How does a binder cover a surface where greasy side chains lie beside charged ones and exposed backbone? Burying nonpolar surface pays, but each polar group pulled out of water needs a new partner. A nanobody faces this problem on the DUF2249 domain-containing protein of Fervidicoccus fontis.

Target: MSSSSCKEKEIVIEDVSKCTEHPFTLLIEKMECANENGEIFAVTVPSGTVPFNLLLDYANKYNVLIDVKPENDKIKYIIIPKKRSNKF

Starting nanobody: QVQLQESGGGLVQPGGSLRLSCAASGRTSGAILDSWFRQAPGKEREFVATANVYNGRTFYADSVQGRFTVSRDNAKNTVYLQMNSLKPEDTAVYYCAILIEGDSGGAPFYWGQGTQVTVSS

Structure prediction before any mutation:
Amino acid sequence: MSSSSCKEKEIVIEDVSKCTEHPFTLLIEKMECANENGEIFAVTVPSGTVPFNLLLDYANKYNVLIDVKPENDKIKYIIIPKKRSNKF
Amino acid sequence: QVQLQESGGGLVQPGGSLRLSCAASGRTSGAILDSWFRQAPGKEREFVATANVYNGRTFYADSVQGRFTVSRDNAKNTVYLQMNSLKPEDTAVYYCAILIEGDSGGAPFYWGQGTQVTVSS
């Protein structure tokens, strides 16, 4: 996830126990990417994995919006920069 | 702990309407998503509708778009699914699922026990 951490725009995590990086950390990295690049990112994780109130605090810090959609027993977190890219 | 109980299911003719209710009890502050799922016999559970409590946005499965409406009455801690123009394909057990910030960190889904909806002439 070093220099290429902003290349993947959609990530699905099936099993948290097999991640080298906690999904919450990944969401924060994608917030940085979204804020810097003006691009939308999505991370889908099992429910119960992400502390939502803390996630919102970081979203405010990085000037991004969070949208949330259920996908069965997983949650898709959509990270939307307030300074959107003008790619049409 | 949060407990959810659905009600309002039943038998209805094609083209009819039903309103499902989901009464929430226990610690109900901090709700994030009010969601409805359904499961027909022999099929996997599928998404129906959700409302984002924190921003007011709604999202519907294509198969129910324009016919179903999700809403909440905060004073009653109750989530609703208004189902109009019902079709035989809507026959299923309907489950309420609410995403709520948990005590242990994370935000788990809490699930109801389900209510049967049968659309048949």

Nothing here is measured: all structures and effects on binding are computed predictions. Numbering runs sequentially along each chain, without an antibody scheme. Each mutant is made from, and compared with, the best design so far, called the reference.

How would binding shift if the binder took on p.Pro108Lys?

Result: It would probably strengthen, and the mutant becomes the reference. In CDR3, Pro108 rests on target Gly48, whereas lysine only grazes target Ser47 and Gly48. Binder Leu33 and Trp111 gain contacts with target Lys69 and Asn72, respectively, so removing the rigid proline may let the binder settle differently.

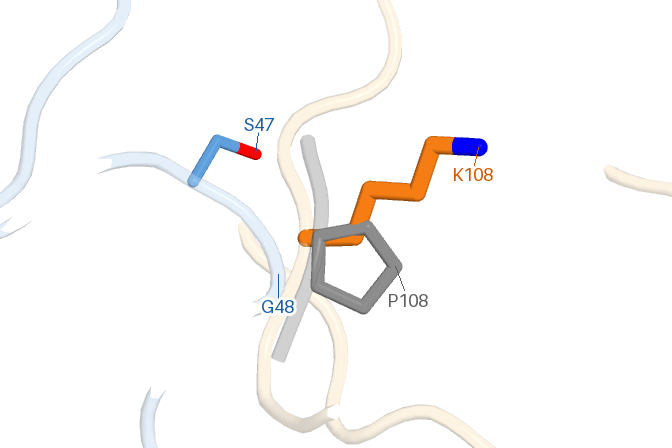
p.Pro108Lys near target Ser47 and Gly48, with the old side chain gray, the new one orange and target residues blue. Dashes in these pictures mark polar contacts in a single prediction; some don't hold up in repeat predictions, and the text doesn't count them.

Does p.Leu99Phe give better affinity than the reference?

Result: No, predicted affinity is poorer. Either side chain at this CDR3 position meets target Ile75, but the new Leu33 and Trp111 contacts disappear. The larger ring may nudge the partners apart.

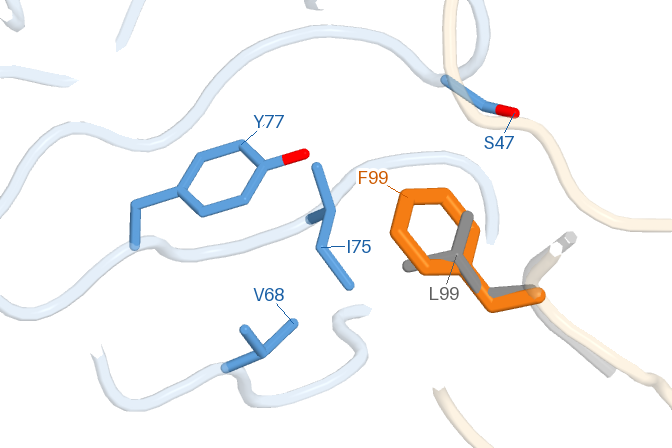
p.Leu99Phe near target Val68, Ile75 and Tyr77.

What does p.Asn52Val do to binding?

Result: It severely impairs predicted binding. In the reference, Asn52 of CDR2 hydrogen-bonds to target Asp67; the mutant has no reliable pose. A branched, nonpolar side chain may be ill suited to this polar spot.

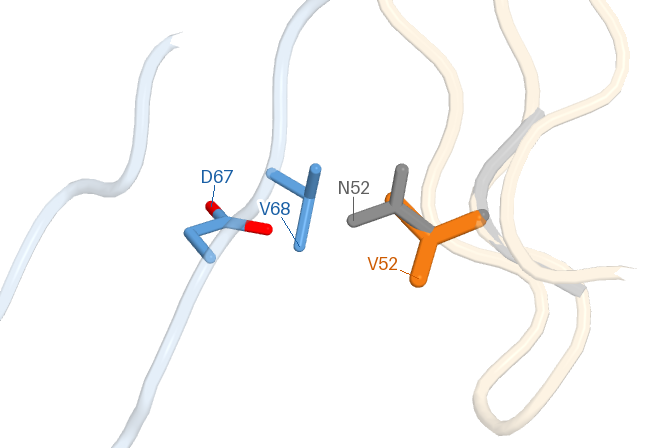
p.Asn52Val overlaid on the earlier pose, near target Asp67 and Val68.

How does the mutant carrying p.Ser35Tyr and p.Asn52Ile compare with the reference?

Result: It falls far short in predicted affinity. Ser35 of CDR1 normally lies against target Pro70, and binder Asn52 bonds to target Asp67. With both enlarged, no convincing complex emerges, and the blame cannot be divided.

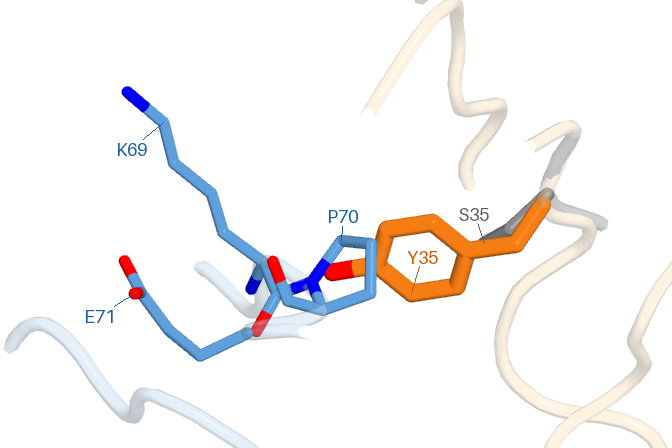
p.Ser35Tyr overlaid on the earlier pose, near target Lys69, Pro70 and Glu71.

Is the interaction likely to be reinforced by p.Gly106Arg?

Result: No, it is likely left as is, and the reference stays. Gly106 of CDR3 skims the target loop from Gly48 to Pro51. Arginine lies against Gly48, Thr49 and Val50 there, and binder Asn55 and Arg57 gain contacts with target Asp67. Restraining a long, flexible side chain may offset these gains.

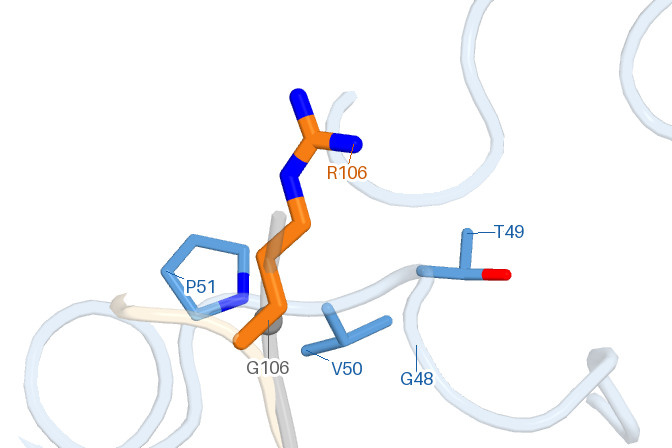
p.Gly106Arg beside target Gly48 through Pro51.

Does p.Thr50Ile make the binder stick better?

Result: No, predicted binding is much worse. Thr50 of CDR2 sits against target Pro70, and the mutant cannot be placed with confidence. Isoleucine's extra bulk, or the missing hydroxyl, may be responsible.

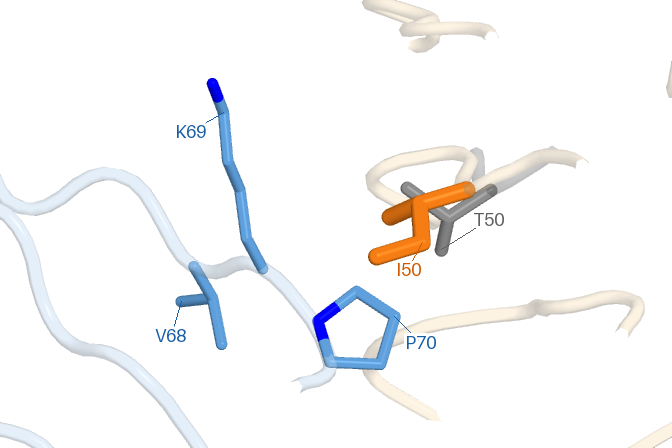
p.Thr50Ile overlaid on the earlier pose, near target Val68, Lys69 and Pro70.

How would binding respond to p.Phe109Leu?

Result: It would probably strengthen, and this becomes the reference. In CDR3, Phe109 touches target Pro70, Asp73 and Ile75; leucine keeps only Ile75, plus the backbone hydrogen bond to target Ser47. Binder Gly106 gains a backbone bond with target Gly48, and binder Asn55 and Arg57 gain contacts with target Asp67, though Leu33 leaves target Lys69. A smaller side chain may let CDR3 seat more closely.

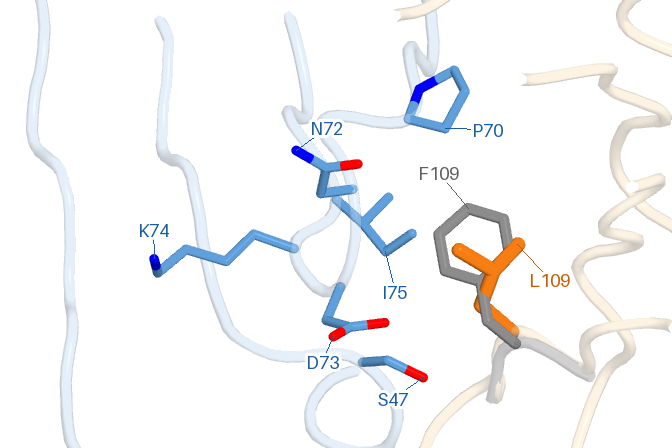
p.Phe109Leu near target Ser47, Pro70, Asp73 and Ile75.

With Leu109 in place, does p.Thr50Ile give better affinity?

Result: No, predicted affinity is poorer. This time a pose forms, with isoleucine reaching target Lys69 as well as Pro70. But binder Phe37 loses target Asn72, binder Phe47 loses Pro70, and Leu109 trades target Ile75 for Pro70. The added bulk seems to displace its neighbors.

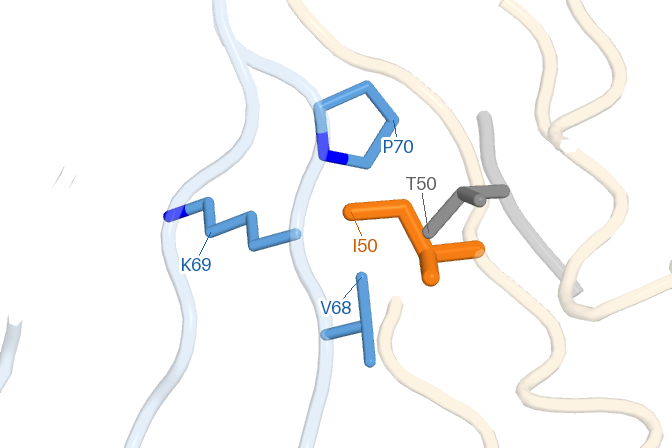
p.Thr50Ile near target Val68, Lys69 and Pro70.

What does p.Asn52Ser do to binding?

Result: It leaves predicted binding about unchanged and is not kept. Binder Asn52 now only brushes target Asp67 and Val68. Serine makes no lasting contact, and binder Phe47 and Thr50 lose target Pro70. Given valine's failure, a compact polar side chain may matter more here than any particular bond.

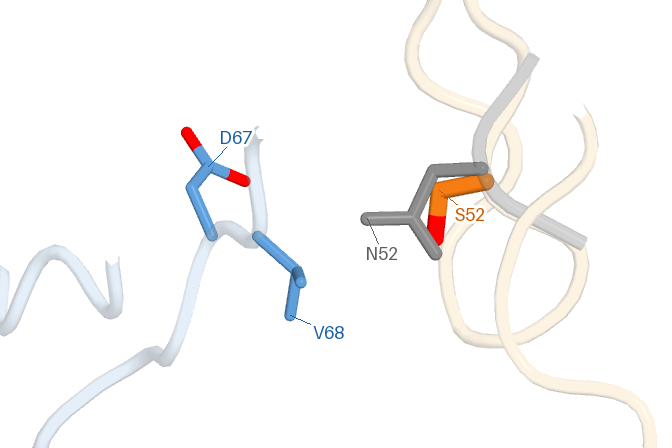
p.Asn52Ser near target Asp67 and Val68.

How does the p.Leu99Arg mutant compare with the reference?

Result: It falls far below it in predicted affinity. Leucine's contact with target Ile75 gives way to a complex with no dependable pose. Arginine brings both length and charge to a nonpolar contact where even phenylalanine seems too large.

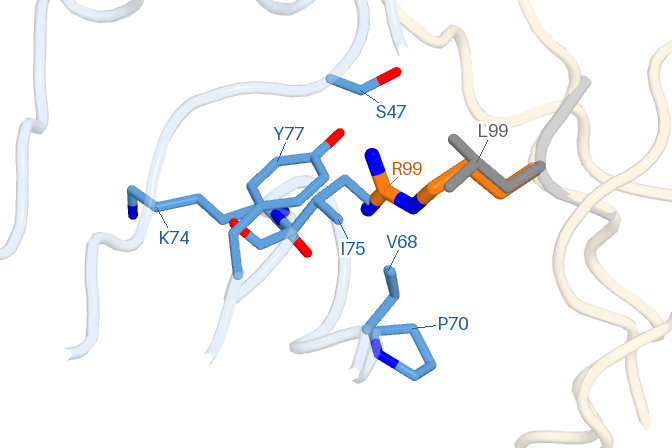
p.Leu99Arg overlaid on the earlier pose, near target Val68, Pro70, Ile75 and Tyr77.

Is p.Gly106Asn likely to reinforce the interaction?

Result: No, it likely changes little, so glycine stays. Glycine bonds backbone to backbone with target Gly48; asparagine also bonds to that backbone and lies against target Gly48, Thr49 and Val50. As with arginine, extra contact brings no evident reward.

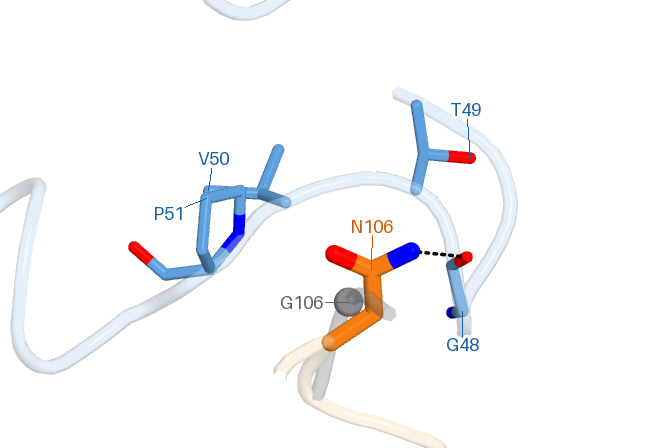
p.Gly106Asn beside target Gly48 through Pro51.

Would the binder hold on better with p.Ile32Ser?

Result: No, predicted binding worsens. Both residues touch target Phe52 from CDR1, but small, polar serine presumably covers the aromatic ring less well.

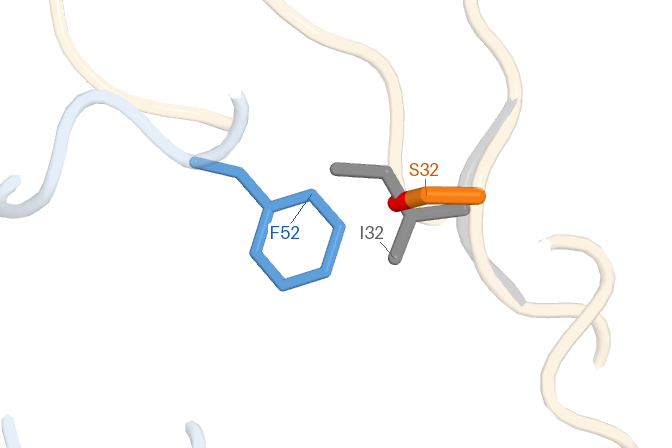
p.Ile32Ser beside target Phe52.

How would binding shift with p.Ala107Pro?

Result: It would likely weaken sharply. Ala107 of CDR3 forms backbone hydrogen bonds with target Gly48 and Val50. Proline, which has no amide hydrogen to donate, keeps only the Gly48 bond. Binder Gly106 also loses its bond to Gly48, and Leu109 loses target Ser47 and Ile75, suggesting that the whole stretch comes loose.

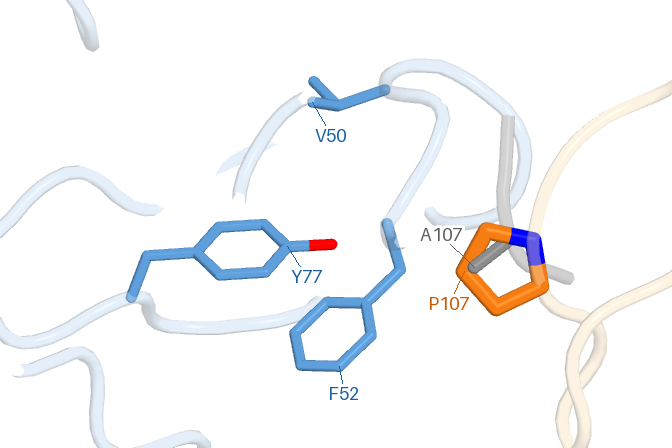
p.Ala107Pro near target Val50, Phe52 and Tyr77.

Does p.Ser35Arg give better affinity?

Result: No, predicted affinity is far poorer. Binder Ser35 only just reaches target Pro70, yet arginine leaves no credible pose. A slight contact need not mean spare room, and crowding would fit the earlier tyrosine mutant too.

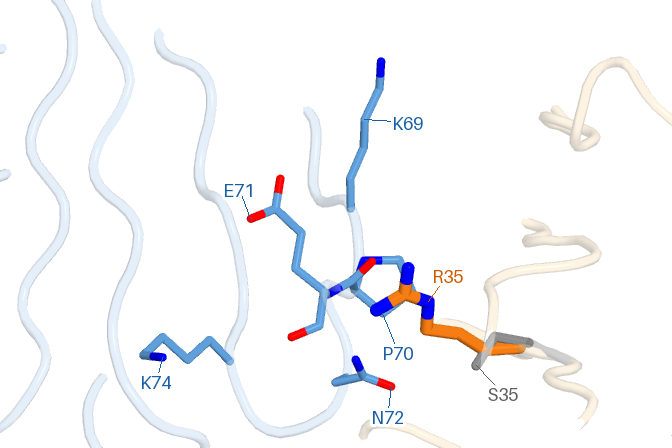
p.Ser35Arg overlaid on the earlier pose, near target Lys69 through Asn72.

What do p.Glu101Leu and p.Ala107Glu together do to binding?

Result: They greatly impair predicted binding, and the pose becomes uncertain. Glu101 of CDR3 normally lies against target Pro51, Phe52 and Asn53, hydrogen-bonding to the backbone of the latter two. Leucine cannot make those bonds, while glutamate at 107 could crowd the backbone pairing with target Gly48 and Val50. Either might suffice.

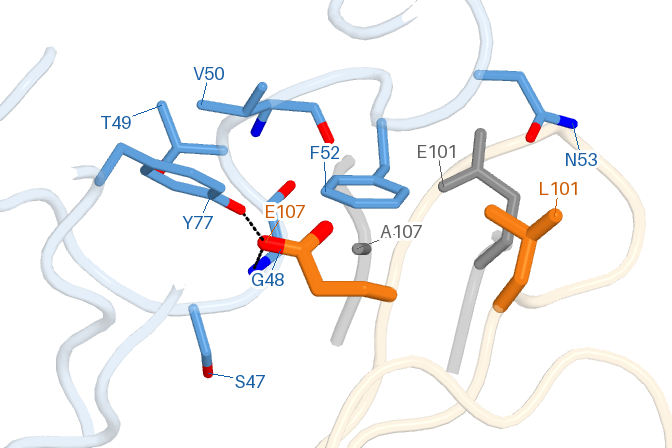
p.Glu101Leu and p.Ala107Glu near target Gly48, Val50, Phe52 and Asn53.

How does the mutant with p.Asn55Tyr and p.Ala107Lys compare?

Result: It trails the reference badly in predicted affinity, with no trustworthy pose. Tyrosine replaces a CDR2 residue that hydrogen-bonds to target Asp67, and lysine puts a long side chain where alanine pairs with target Gly48 and Val50. Crowding at 107 is plausible, but neither mutation is tested alone.

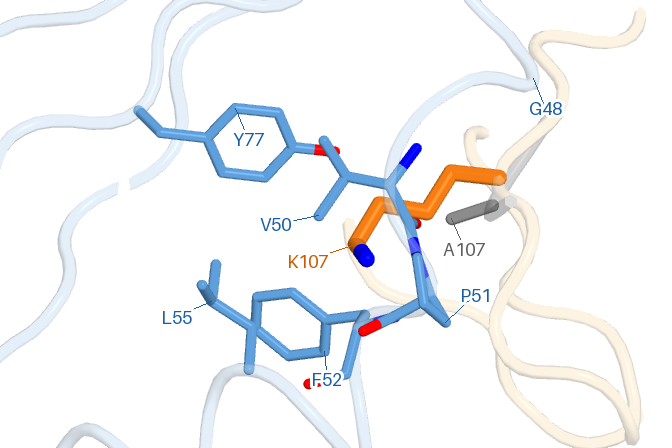
p.Ala107Lys overlaid on the earlier pose, near target Gly48, Val50, Phe52 and Tyr77.

Are p.Leu33Val and p.Tyr54Trp likely to reinforce the interaction?

Result: Yes, it is likely reinforced, and both enter the reference. In CDR1, valine keeps leucine's contacts with target Val68 and Pro70. In CDR2, tryptophan adds target Val68 to tyrosine's partners, target Phe52 and Leu56. Binder Leu109 regains Pro70, while binder Phe47 loses it and Asn55 loses its bond to target Asp67. The broader ring may cover this nonpolar patch better, with valine making room, but the credit cannot be split.

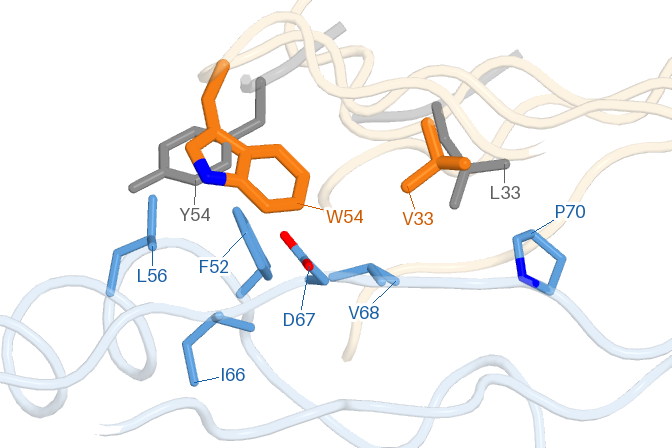
p.Leu33Val and p.Tyr54Trp near target Phe52, Leu56, Val68 and Pro70.

Do p.Arg57Asn and p.Leu109Arg make the binder stick better?

Result: No, predicted binding is far worse, and no clear pose remains. The first removes a CDR2 salt bridge with target Asp67; the second puts a charge where leucine meets nonpolar target Pro70 and Ile75. Both look costly, though their effects are not separated.

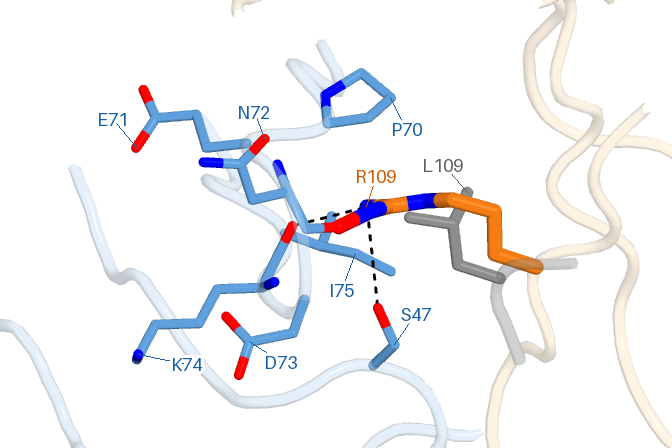
p.Leu109Arg near target Ser47, Pro70, Asp73 and Ile75.

The best design therefore carries p.Leu33Val, p.Tyr54Trp, p.Pro108Lys and p.Phe109Leu. Its predicted binding is far better than that of the start, and its interface is modelled with confidence.

Final nanobody: QVQLQESGGGLVQPGGSLRLSCAASGRTSGAIVDSWFRQAPGKEREFVATANVWNGRTFYADSVQGRFTVSRDNAKNTVYLQMNSLKPEDTAVYYCAILIEGDSGGAKLYWGQGTQVTVSS

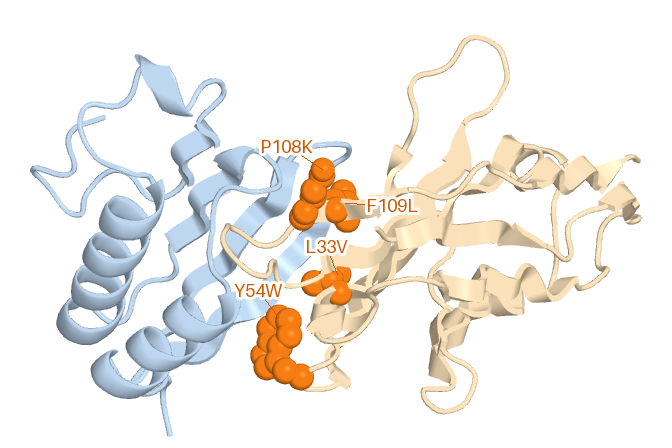
The final complex, target pale blue and binder pale orange, with side chains that differ from the start as orange spheres.

What, then, does this target want? The predictions favor well-fitted nonpolar cover: binder Ile32 on target Phe52, the Val33 and Trp54 pair across target Phe52, Leu56, Val68 and Pro70, and leucines at binder 99 and 109 against target Ile75.

They also favor keeping the polar anchors. Binder Gly106, Ala107 and Leu109 bond through their backbones to the target loop from Ser47 to Val50, with lysine preferred over proline at binder 108. Binder Glu101 bonds to the backbone of target Phe52 and Asn53, and binder Arg57 pairs with target Asp67, although neither is tested in isolation.

Binder positions 35, 50 and 52 appear to need small polar side chains, while 106 accepts larger ones without benefit. The predictions argue against bulk at 35 and 50, valine at 52, serine at 32, a ring or charge at 99, and proline, or possibly any long side chain, at 107.